Interviewer: The target is a bacterial DUF4365 domain-containing protein, or possibly one domain of it: MRHQYSVTQTFQVAHHATRELCAWLWTRPETIDVHSVEDDPAYQKLDVDLLWSTEKASYQVEIKADRLGHRTGNLFFETISNKEKQTPGCFLYTSAHLFFYYFTESRKLYILPMPATRTWFLSRLDQFPERETTTPIPGGYYTTVGRLVSLALLCQEVKGLHIVTIPKGLVF

The starting minibinder is: MLSPEEEEAERRARNRRILRRGARVLLDHHKDNPYFTPDLARRLVRAADAGDREEFKRVAREFLAKL

Predicted starting complex, target first:
């Protein structure tokens, strides 16, 4: 029971985040088109969730939703997405030009330029504590390995990142 | 080879299709948002159906300013 709810919650959070960020992009003045591709196998292989076309360029976007990390002051950059299957971390191998790290509770979006953010991360890798998390699945679990990365350090050292608070409507 | 008239019609149809997708995203996400008023929704759909990107942007900006 808990295993299925945890997996279900994870998928629901990721899906909701993608829909919310897609809606936000449609309010941007530079936007020509936004297309969610999170369910497209061709783009799943590239670790790309969203295609964002602007007047100047087209961007492949990967989205990471984080429910709790903003309060801790850390991001969690996955280096191994599934240890049991040896699947590389999405942050390391995404073809995306932009990595949207979205803290869903605070509604803070960190727009990280790629590959610059990856290059910075790898240059400092030994400074970031390694952590493992597990996700239950039918018949077992899978293990994700990643590094805790200080938000303050990221913001200080990574050029060209942007921080946006995603608006929400009033609900009564 | 498409004529100039056929190229323009195809471009208009593509633009309408794209903007209709954007309108659907905003309508679906904000269906319970009191600042996404029926007037804004009607204007957004009208702009999309006309393929009017500048009006679509204007409506979206007006909505964002209310948040």
């Amino acid at each position: 029971m808990r295993h299925q709810y945890s997996v279900t919650q994870t998928f629901q959070v990721a899906h909701h985040a993608t829909r919310e960020l897609c809606a936000w992009l449609w309010t941007r003045p530079e936007t020509i088109d936004v297309h969610s591709v999170e369910d497209d196998p061709a783009y799943q292989k590239l670790d790309v969730d969203l295609l964002w076309s602007t007047e100047k360029a087209s961007y492949q976007v990967e989205i990471k939703a984080d429910r709790l990390g903003h309060r801790t002051g850390n991001l969690f950059f996955e280096t191994i997405s599934n240890k049991e299957k040896q699947t590389p971390g999405c942050f390391l191998y995404t073809s995306a030009h932009l990595f949207f790290y979205y803290f869903t509770e605070s509604r803070k979006l960190y727009i990280l330029p790629m590959p610059a953010t990856r290059t910075w991360f790898l240059s400092r890798l030994d400074q970031f504590p390694e952590r493992e998390t597990t996700t239950p699945i039918p018949g077992g679990y899978y293990t994700t390995v990643g590094r805790l990365v200080s938000l303050a350090l990221l913001c200080q050292e990574v050029k060209g990142l942007h921080i946006v608070t995603i608006p929400k409507g009033l609900v009564f | 080879m498409l004529s100039p008239e056929e190229e323009e019609a195809e471009r208009r149809a593509r633009n309408r299709r794209i903007l209709r997708r954007g309108a659907r995203v905003l309508l679906d996400h904000h269906k319970d948002n009191p600042y996404f008023t029926p007037d804004l929704a009607r204007r957004l759909v009208r702009a999309a159906d006309a393929g009017d990107r500048e009006e679509f942007k204007r409506v979206a900006r007006e909505f964002l300013a209310k948040l």

Designer: Every structure and outcome here reflects a computer prediction of the interface, with nothing measured in a lab.

Interviewer: How does I18L in the binder affect the favourability of binding?

Designer: Predicted favourability drops sharply. I18, in the first helix, rests against target D33, and with leucine the complex can't be modelled reliably. The two side chains are the same size, so shape, perhaps isoleucine's branch near the backbone, seems to matter.

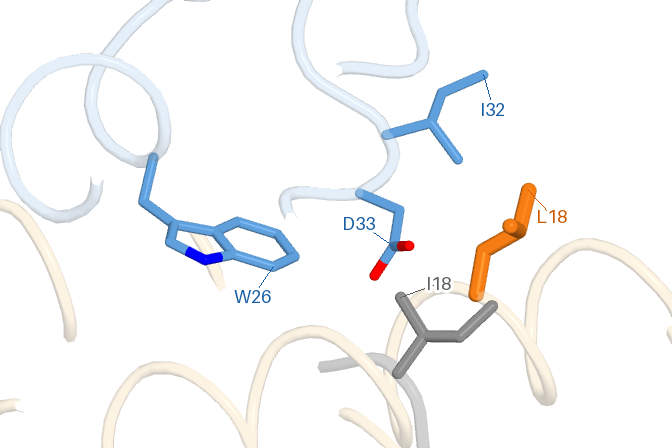
I18L near target W26, I32 and D33, with the old side chain gray, the new one orange and target residues blue. Here and below, any dashes link polar atoms that lie close in one sampled model; a bond that most other predictions lack is treated as absent in the text.

Interviewer: Would you rate G22Y+R53Q positive, negative or null for affinity?

Designer: Strongly negative, by prediction. Binder G22, in the first helix, grazes target W26, while R53, in the third, lies against target I32 and hydrogen-bonds to its backbone. The variant has no dependable placement. Tyrosine may crowd the interface and glutamine may lack reach, but I can't separate their effects.

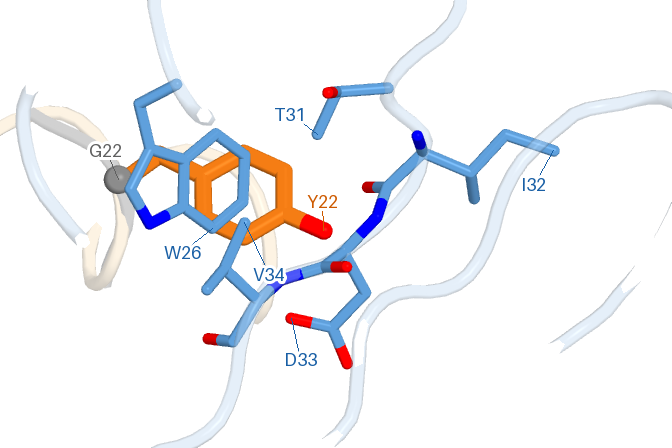
G22Y laid onto the earlier design's pose, with target W26, I32, D33 and V34.

Interviewer: My budget only covers improvements in binding. Does G22L qualify?

Designer: It doesn't; predicted binding falls steeply, and the binder's position becomes uncertain. Glycine probably lets the helix come close to target W26, leaving no room for leucine.

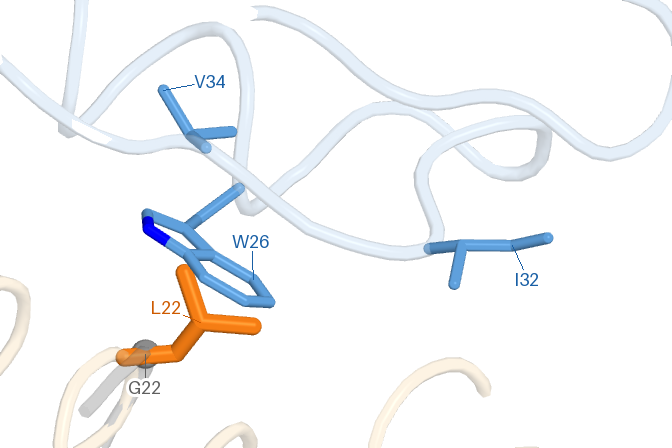
G22L laid onto the earlier design's pose, with target W26, I32 and V34.

Interviewer: What does G22P do to binding?

Designer: It's expected to weaken greatly, again without a trustworthy arrangement. Proline adds bulk where glycine skims target W26, and it also lacks the backbone hydrogen that a helix relies on.

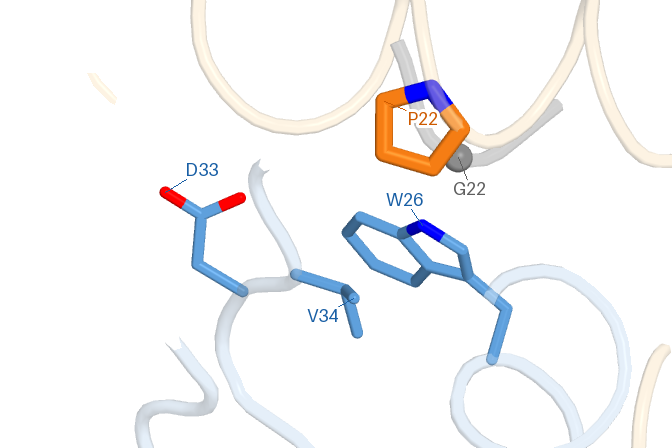
G22P laid onto the earlier design's pose, with target W26, D33 and V34.

Interviewer: How do you rate I18V?

Designer: Null for predicted affinity. Valine meets target D33 just as isoleucine does. Both branch near the backbone, unlike leucine, which suggests that branching counts for more than length. The working design keeps I18.

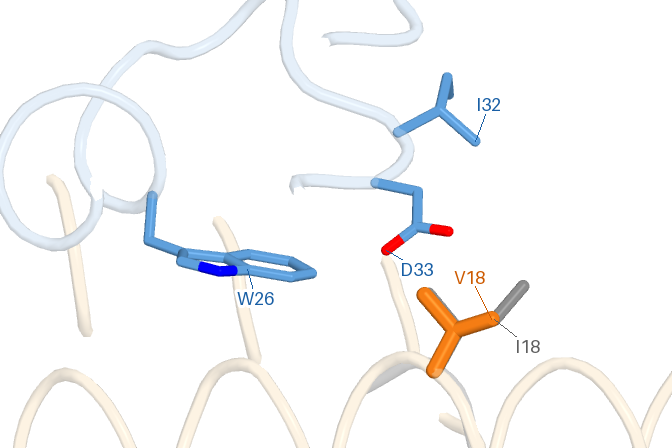
I18V beside target W26, I32 and D33.

Interviewer: Is H30F worth paying for?

Designer: It is; predicted binding rises greatly. Binder H30, in the first helix, has no lasting target contact, and phenylalanine only brushes target A23. A nonpolar ring may suit that surface better, though so light a touch doesn't explain the size of the gain. H30F enters the working design.

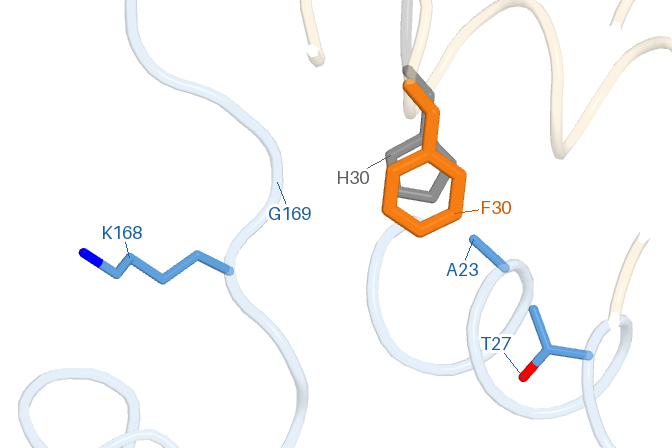
H30F near target A23, T27, K168 and G169.

Interviewer: Which way does K57G move binding?

Designer: A long way down, in the prediction. K57, in the binder's third helix, forms a salt bridge with target E55 and a hydrogen bond to the backbone of target P29. Glycine loses both and may loosen the helix. New contacts, such as binder R61 against target P29, apparently don't compensate.

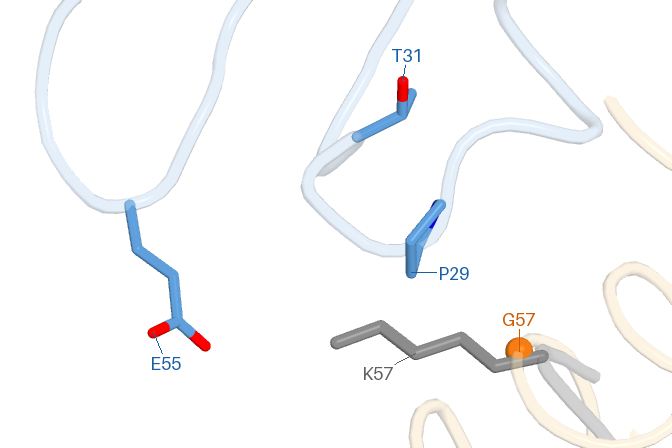
K57G with target P29, T31 and E55.

Interviewer: Positive, negative or null for R53E?

Designer: Very negative for predicted affinity, with no convincing complex. Arginine lies along target I32 and can donate a hydrogen bond to its backbone. Glutamate is shorter, oppositely charged and unable to donate, which probably removes that anchor.

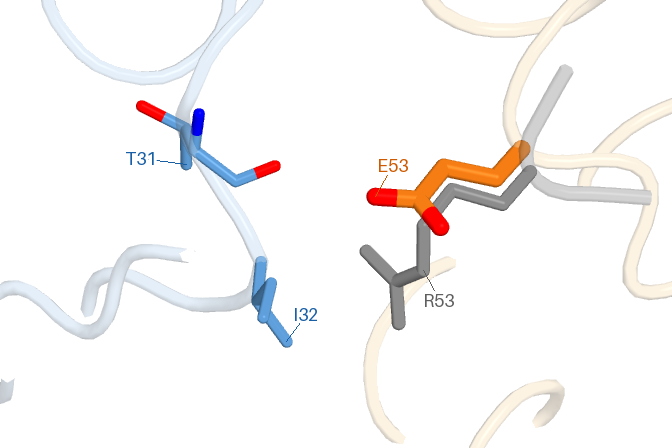
R53E beside target T31 and I32.

Interviewer: Does L67F earn a place in the budget?

Designer: It doesn't; modelled binding is flat. The binder's last residue sits against target P167 as either leucine or phenylalanine, so the ring seems to add nothing. L67 stays.

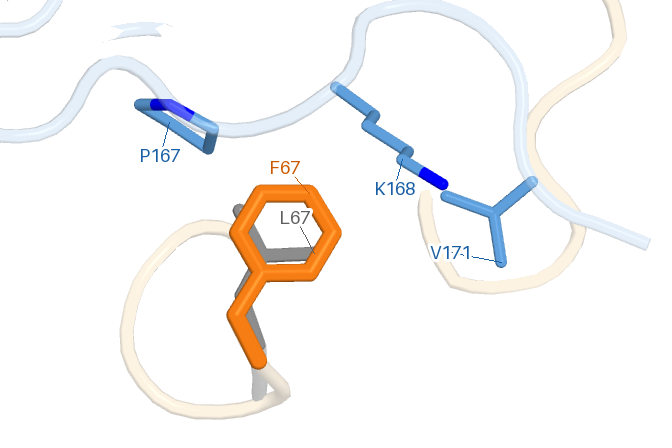
L67F near target P167, K168 and V171.

Interviewer: How does binding respond to F56K?

Designer: It's predicted to become far less favourable. F56, in the binder's third helix, presses against target W26, and with lysine no reliable binding mode emerges. A flexible, charged side chain is probably a poor replacement for an aromatic ring beside tryptophan.

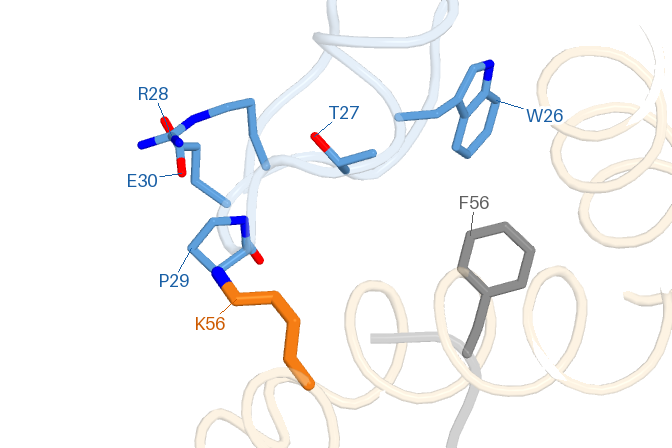
F56K laid onto the earlier design's pose, with target W26, T27, R28 and P29.

Interviewer: What's your rating for L64A?

Designer: Null, as computed. Alanine, late in the third helix, still touches target T27, so leucine's bulk looks dispensable. Binder P34 picks up target V171, while binder K57 loses its bond to the backbone of target P29. The working design is unchanged.

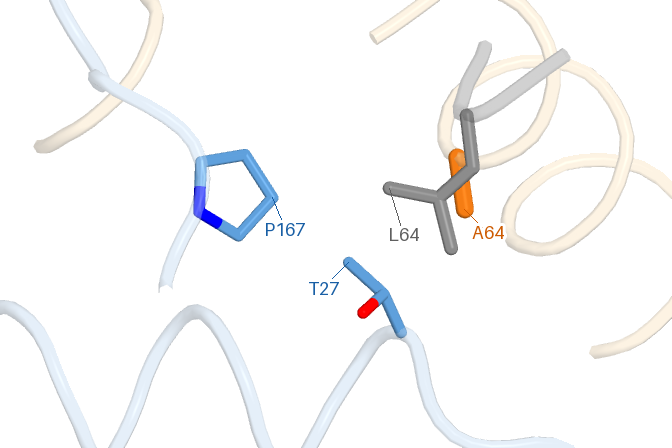
L64A with target T27 and P167.

Interviewer: Would you fund A60R?

Designer: Yes; predicted binding goes up. A60, in the third helix, simply rests on target T27. Arginine keeps that contact and hydrogen-bonds to the backbone of target W26 and R28, plausibly because carbonyls lie exposed where the target's helix ends. Binder F30 also reaches target T27, though binder K57 lets go of target P29. A60R is carried forward.

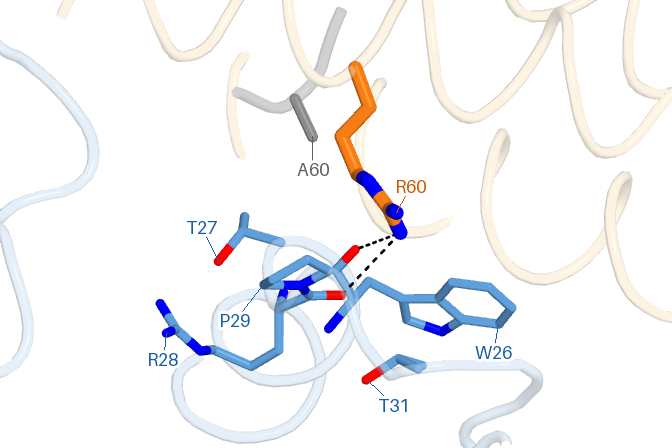
A60R among target W26, T27, R28, P29 and T31.

Interviewer: What happens to binding with F56L+L64F?

Designer: The predicted loss is large. Leucine at binder position 56 no longer holds target W26, and phenylalanine at 64 only skims target T27 and R28, where leucine sat against T27. Losing the aromatic pairing would fit with F56K, but either substitution could be responsible.

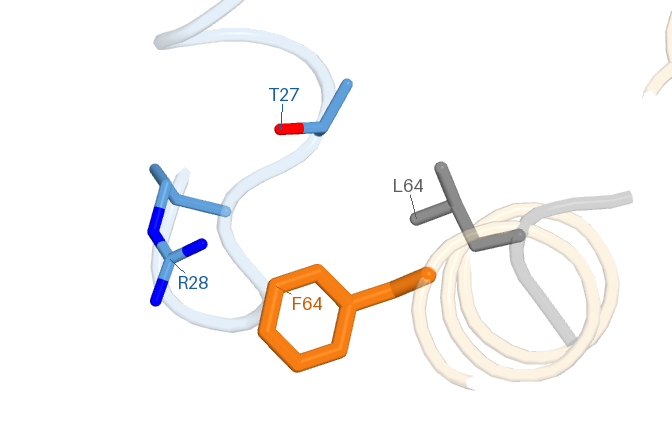
L64F beside target T27 and R28.

Interviewer: And your rating for H29Y+L64A?

Designer: Positive for predicted affinity. Binder H29, in the first helix, touches target E20, A23 and G169. Tyrosine keeps those contacts and adds hydrogen bonds to target E20, R107 and the G169 backbone, probably thanks to its longer reach and hydroxyl. A64 now only grazes target T27, and binder R60 extends to the backbone of target T31. L64A alone was neutral in an earlier design, so tyrosine is the likelier cause. Both join the working design.

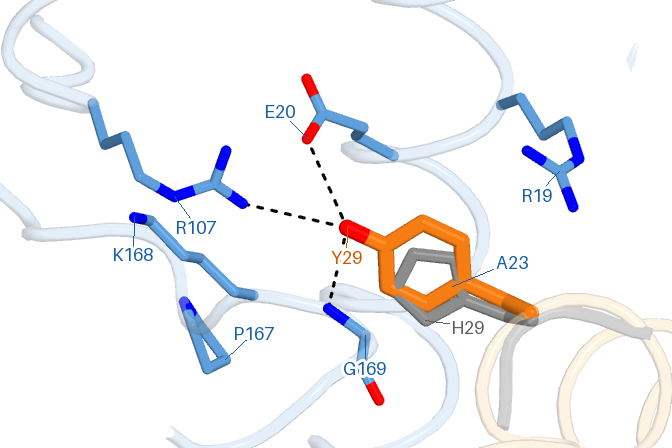
H29Y with target E20, A23, R107 and G169.

Interviewer: Does F30A qualify for spending?

Designer: No; binding is expected to go down. Binder F30 by now spans target T27 and G169, and alanine reaches neither. Neighbouring Y29 also loses target G169, so the ring may help position it.

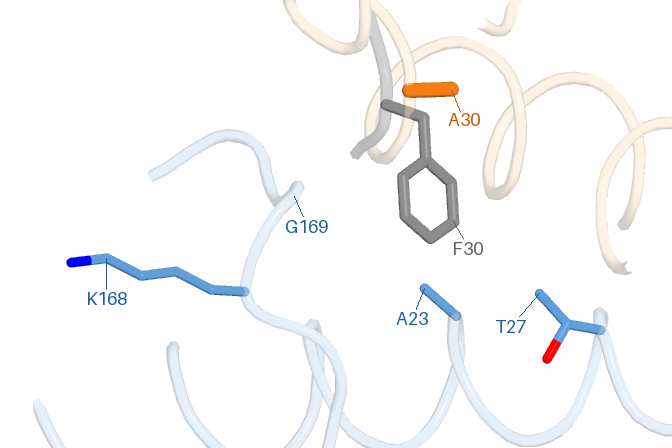
F30A near target A23, T27, K168 and G169.

Interviewer: How is favourability affected by R60E?

Designer: It declines in the prediction. Binder R60 lies over target T27 and P29 and hydrogen-bonds to the backbone of target R28, P29 and T31. Glutamate can't donate those bonds and just brushes target W26 and T27. Binder K57 takes over the bonds to target R28 and T31, which may cushion the loss.

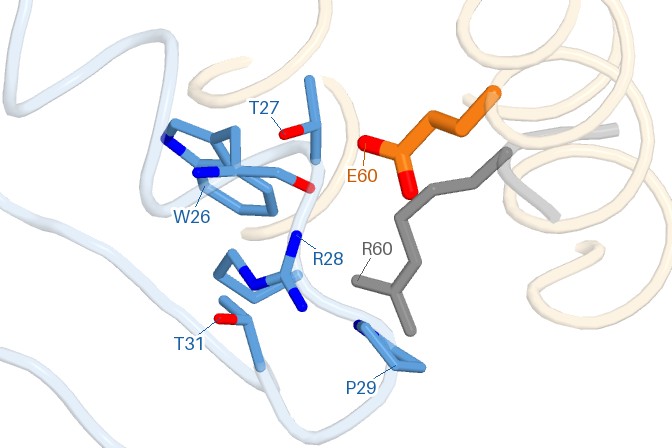
R60E among target W26, T27, R28, P29 and T31.

Interviewer: Where does F30D fall on your scale?

Designer: Heavily negative for computed affinity. Aspartate gives up the ring's contacts with target T27 and G169 and makes only a glancing one with target F172. The drop exceeds alanine's, suggesting that a negative charge here costs something beyond the missing ring.

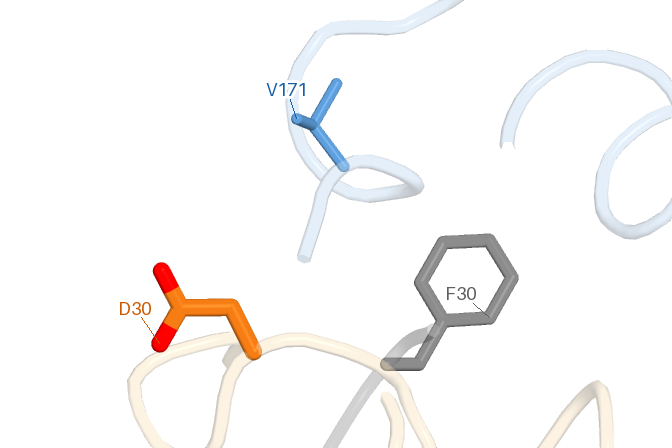
F30D near target V171, with the old binder laid onto the new pose.

Interviewer: Is V25F+R53M a good use of the budget?

Designer: No; predicted binding weakens. Binder V25, in the first helix, nestles against target C22, A23 and W26, and phenylalanine keeps these while adding target R19. Methionine at 53 loses the backbone bond to target I32 and hardly meets that residue. Binder Y29 also loses its bonds to target E20 and G169. The added bulk, the missing arginine or both could be to blame.

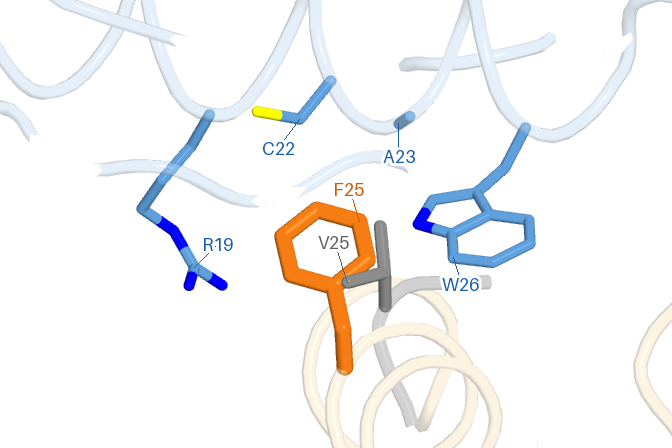
V25F against target R19, C22, A23 and W26.

Interviewer: What is the effect of L26S on binding?

Designer: A large predicted fall. Binder L26, in the first helix, leans on target W26, and small, polar serine loses that contact. The binder shifts, separating its I18 from target D33 and its V25 from target C22, although its R21 finds new hydrogen bonds to target V34 and H35. Leucine appears to help seat the whole helix.

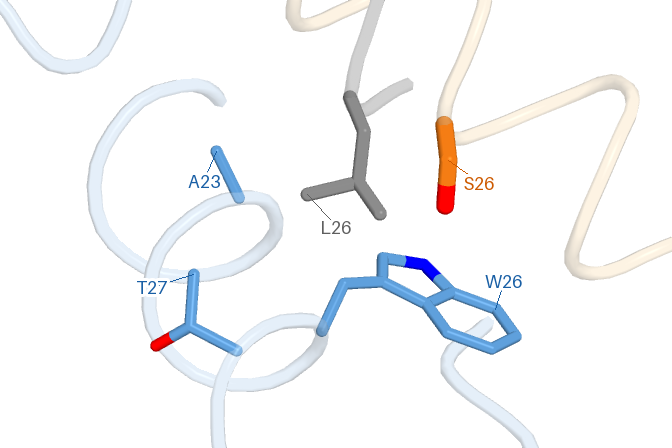
L26S beside target A23, W26 and T27.

Interviewer: Which design comes out best overall?

Designer: The one carrying H29Y+H30F+A60R+L64A. Its interface is modelled with confidence, and it's predicted to bind far better than the start: MLSPEEEEAERRARNRRILRRGARVLLDYFKDNPYFTPDLARRLVRAADAGDREEFKRVRREFAAKL

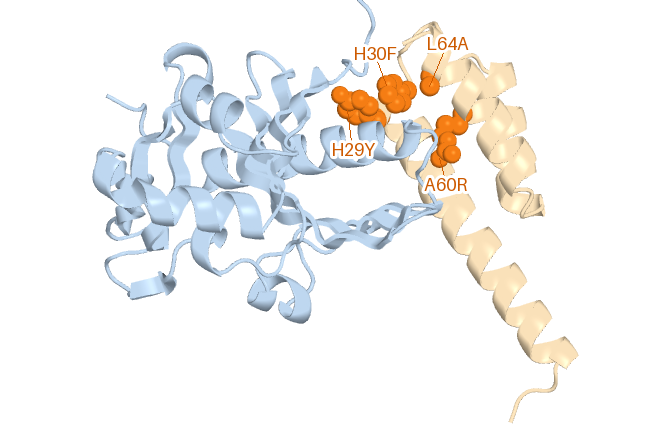
The final complex, with the target pale blue, the binder pale orange and the side chains that differ from the start as orange spheres.

Interviewer: So what does this target want from a binder?

Designer: The predictions favor a snug, nonpolar surround for target W26, built from binder V25, L26 and an aromatic F56, with glycine at 22 leaving room. Next to that, they favor phenylalanine at 30 across target T27 and G169, and tyrosine at 29 bonding to target E20 and R107.

They also favor long, positive side chains on the binder's third helix: R53 for the backbone of target I32, R60 for the backbone of the target loop from R28 to T31, and K57 for target E55. Binder R21 pairs with target D33 in the final design, though no variant tests it.

Binder position 18 accepts isoleucine or valine, 64 leucine or alanine, and 67 leucine or phenylalanine. The predictions argue against leucine at 18, bulk or proline at 22, acidic residues at 30, 53 or 60, lysine at 56, and cutting back the side chains at 26, 30 or 57.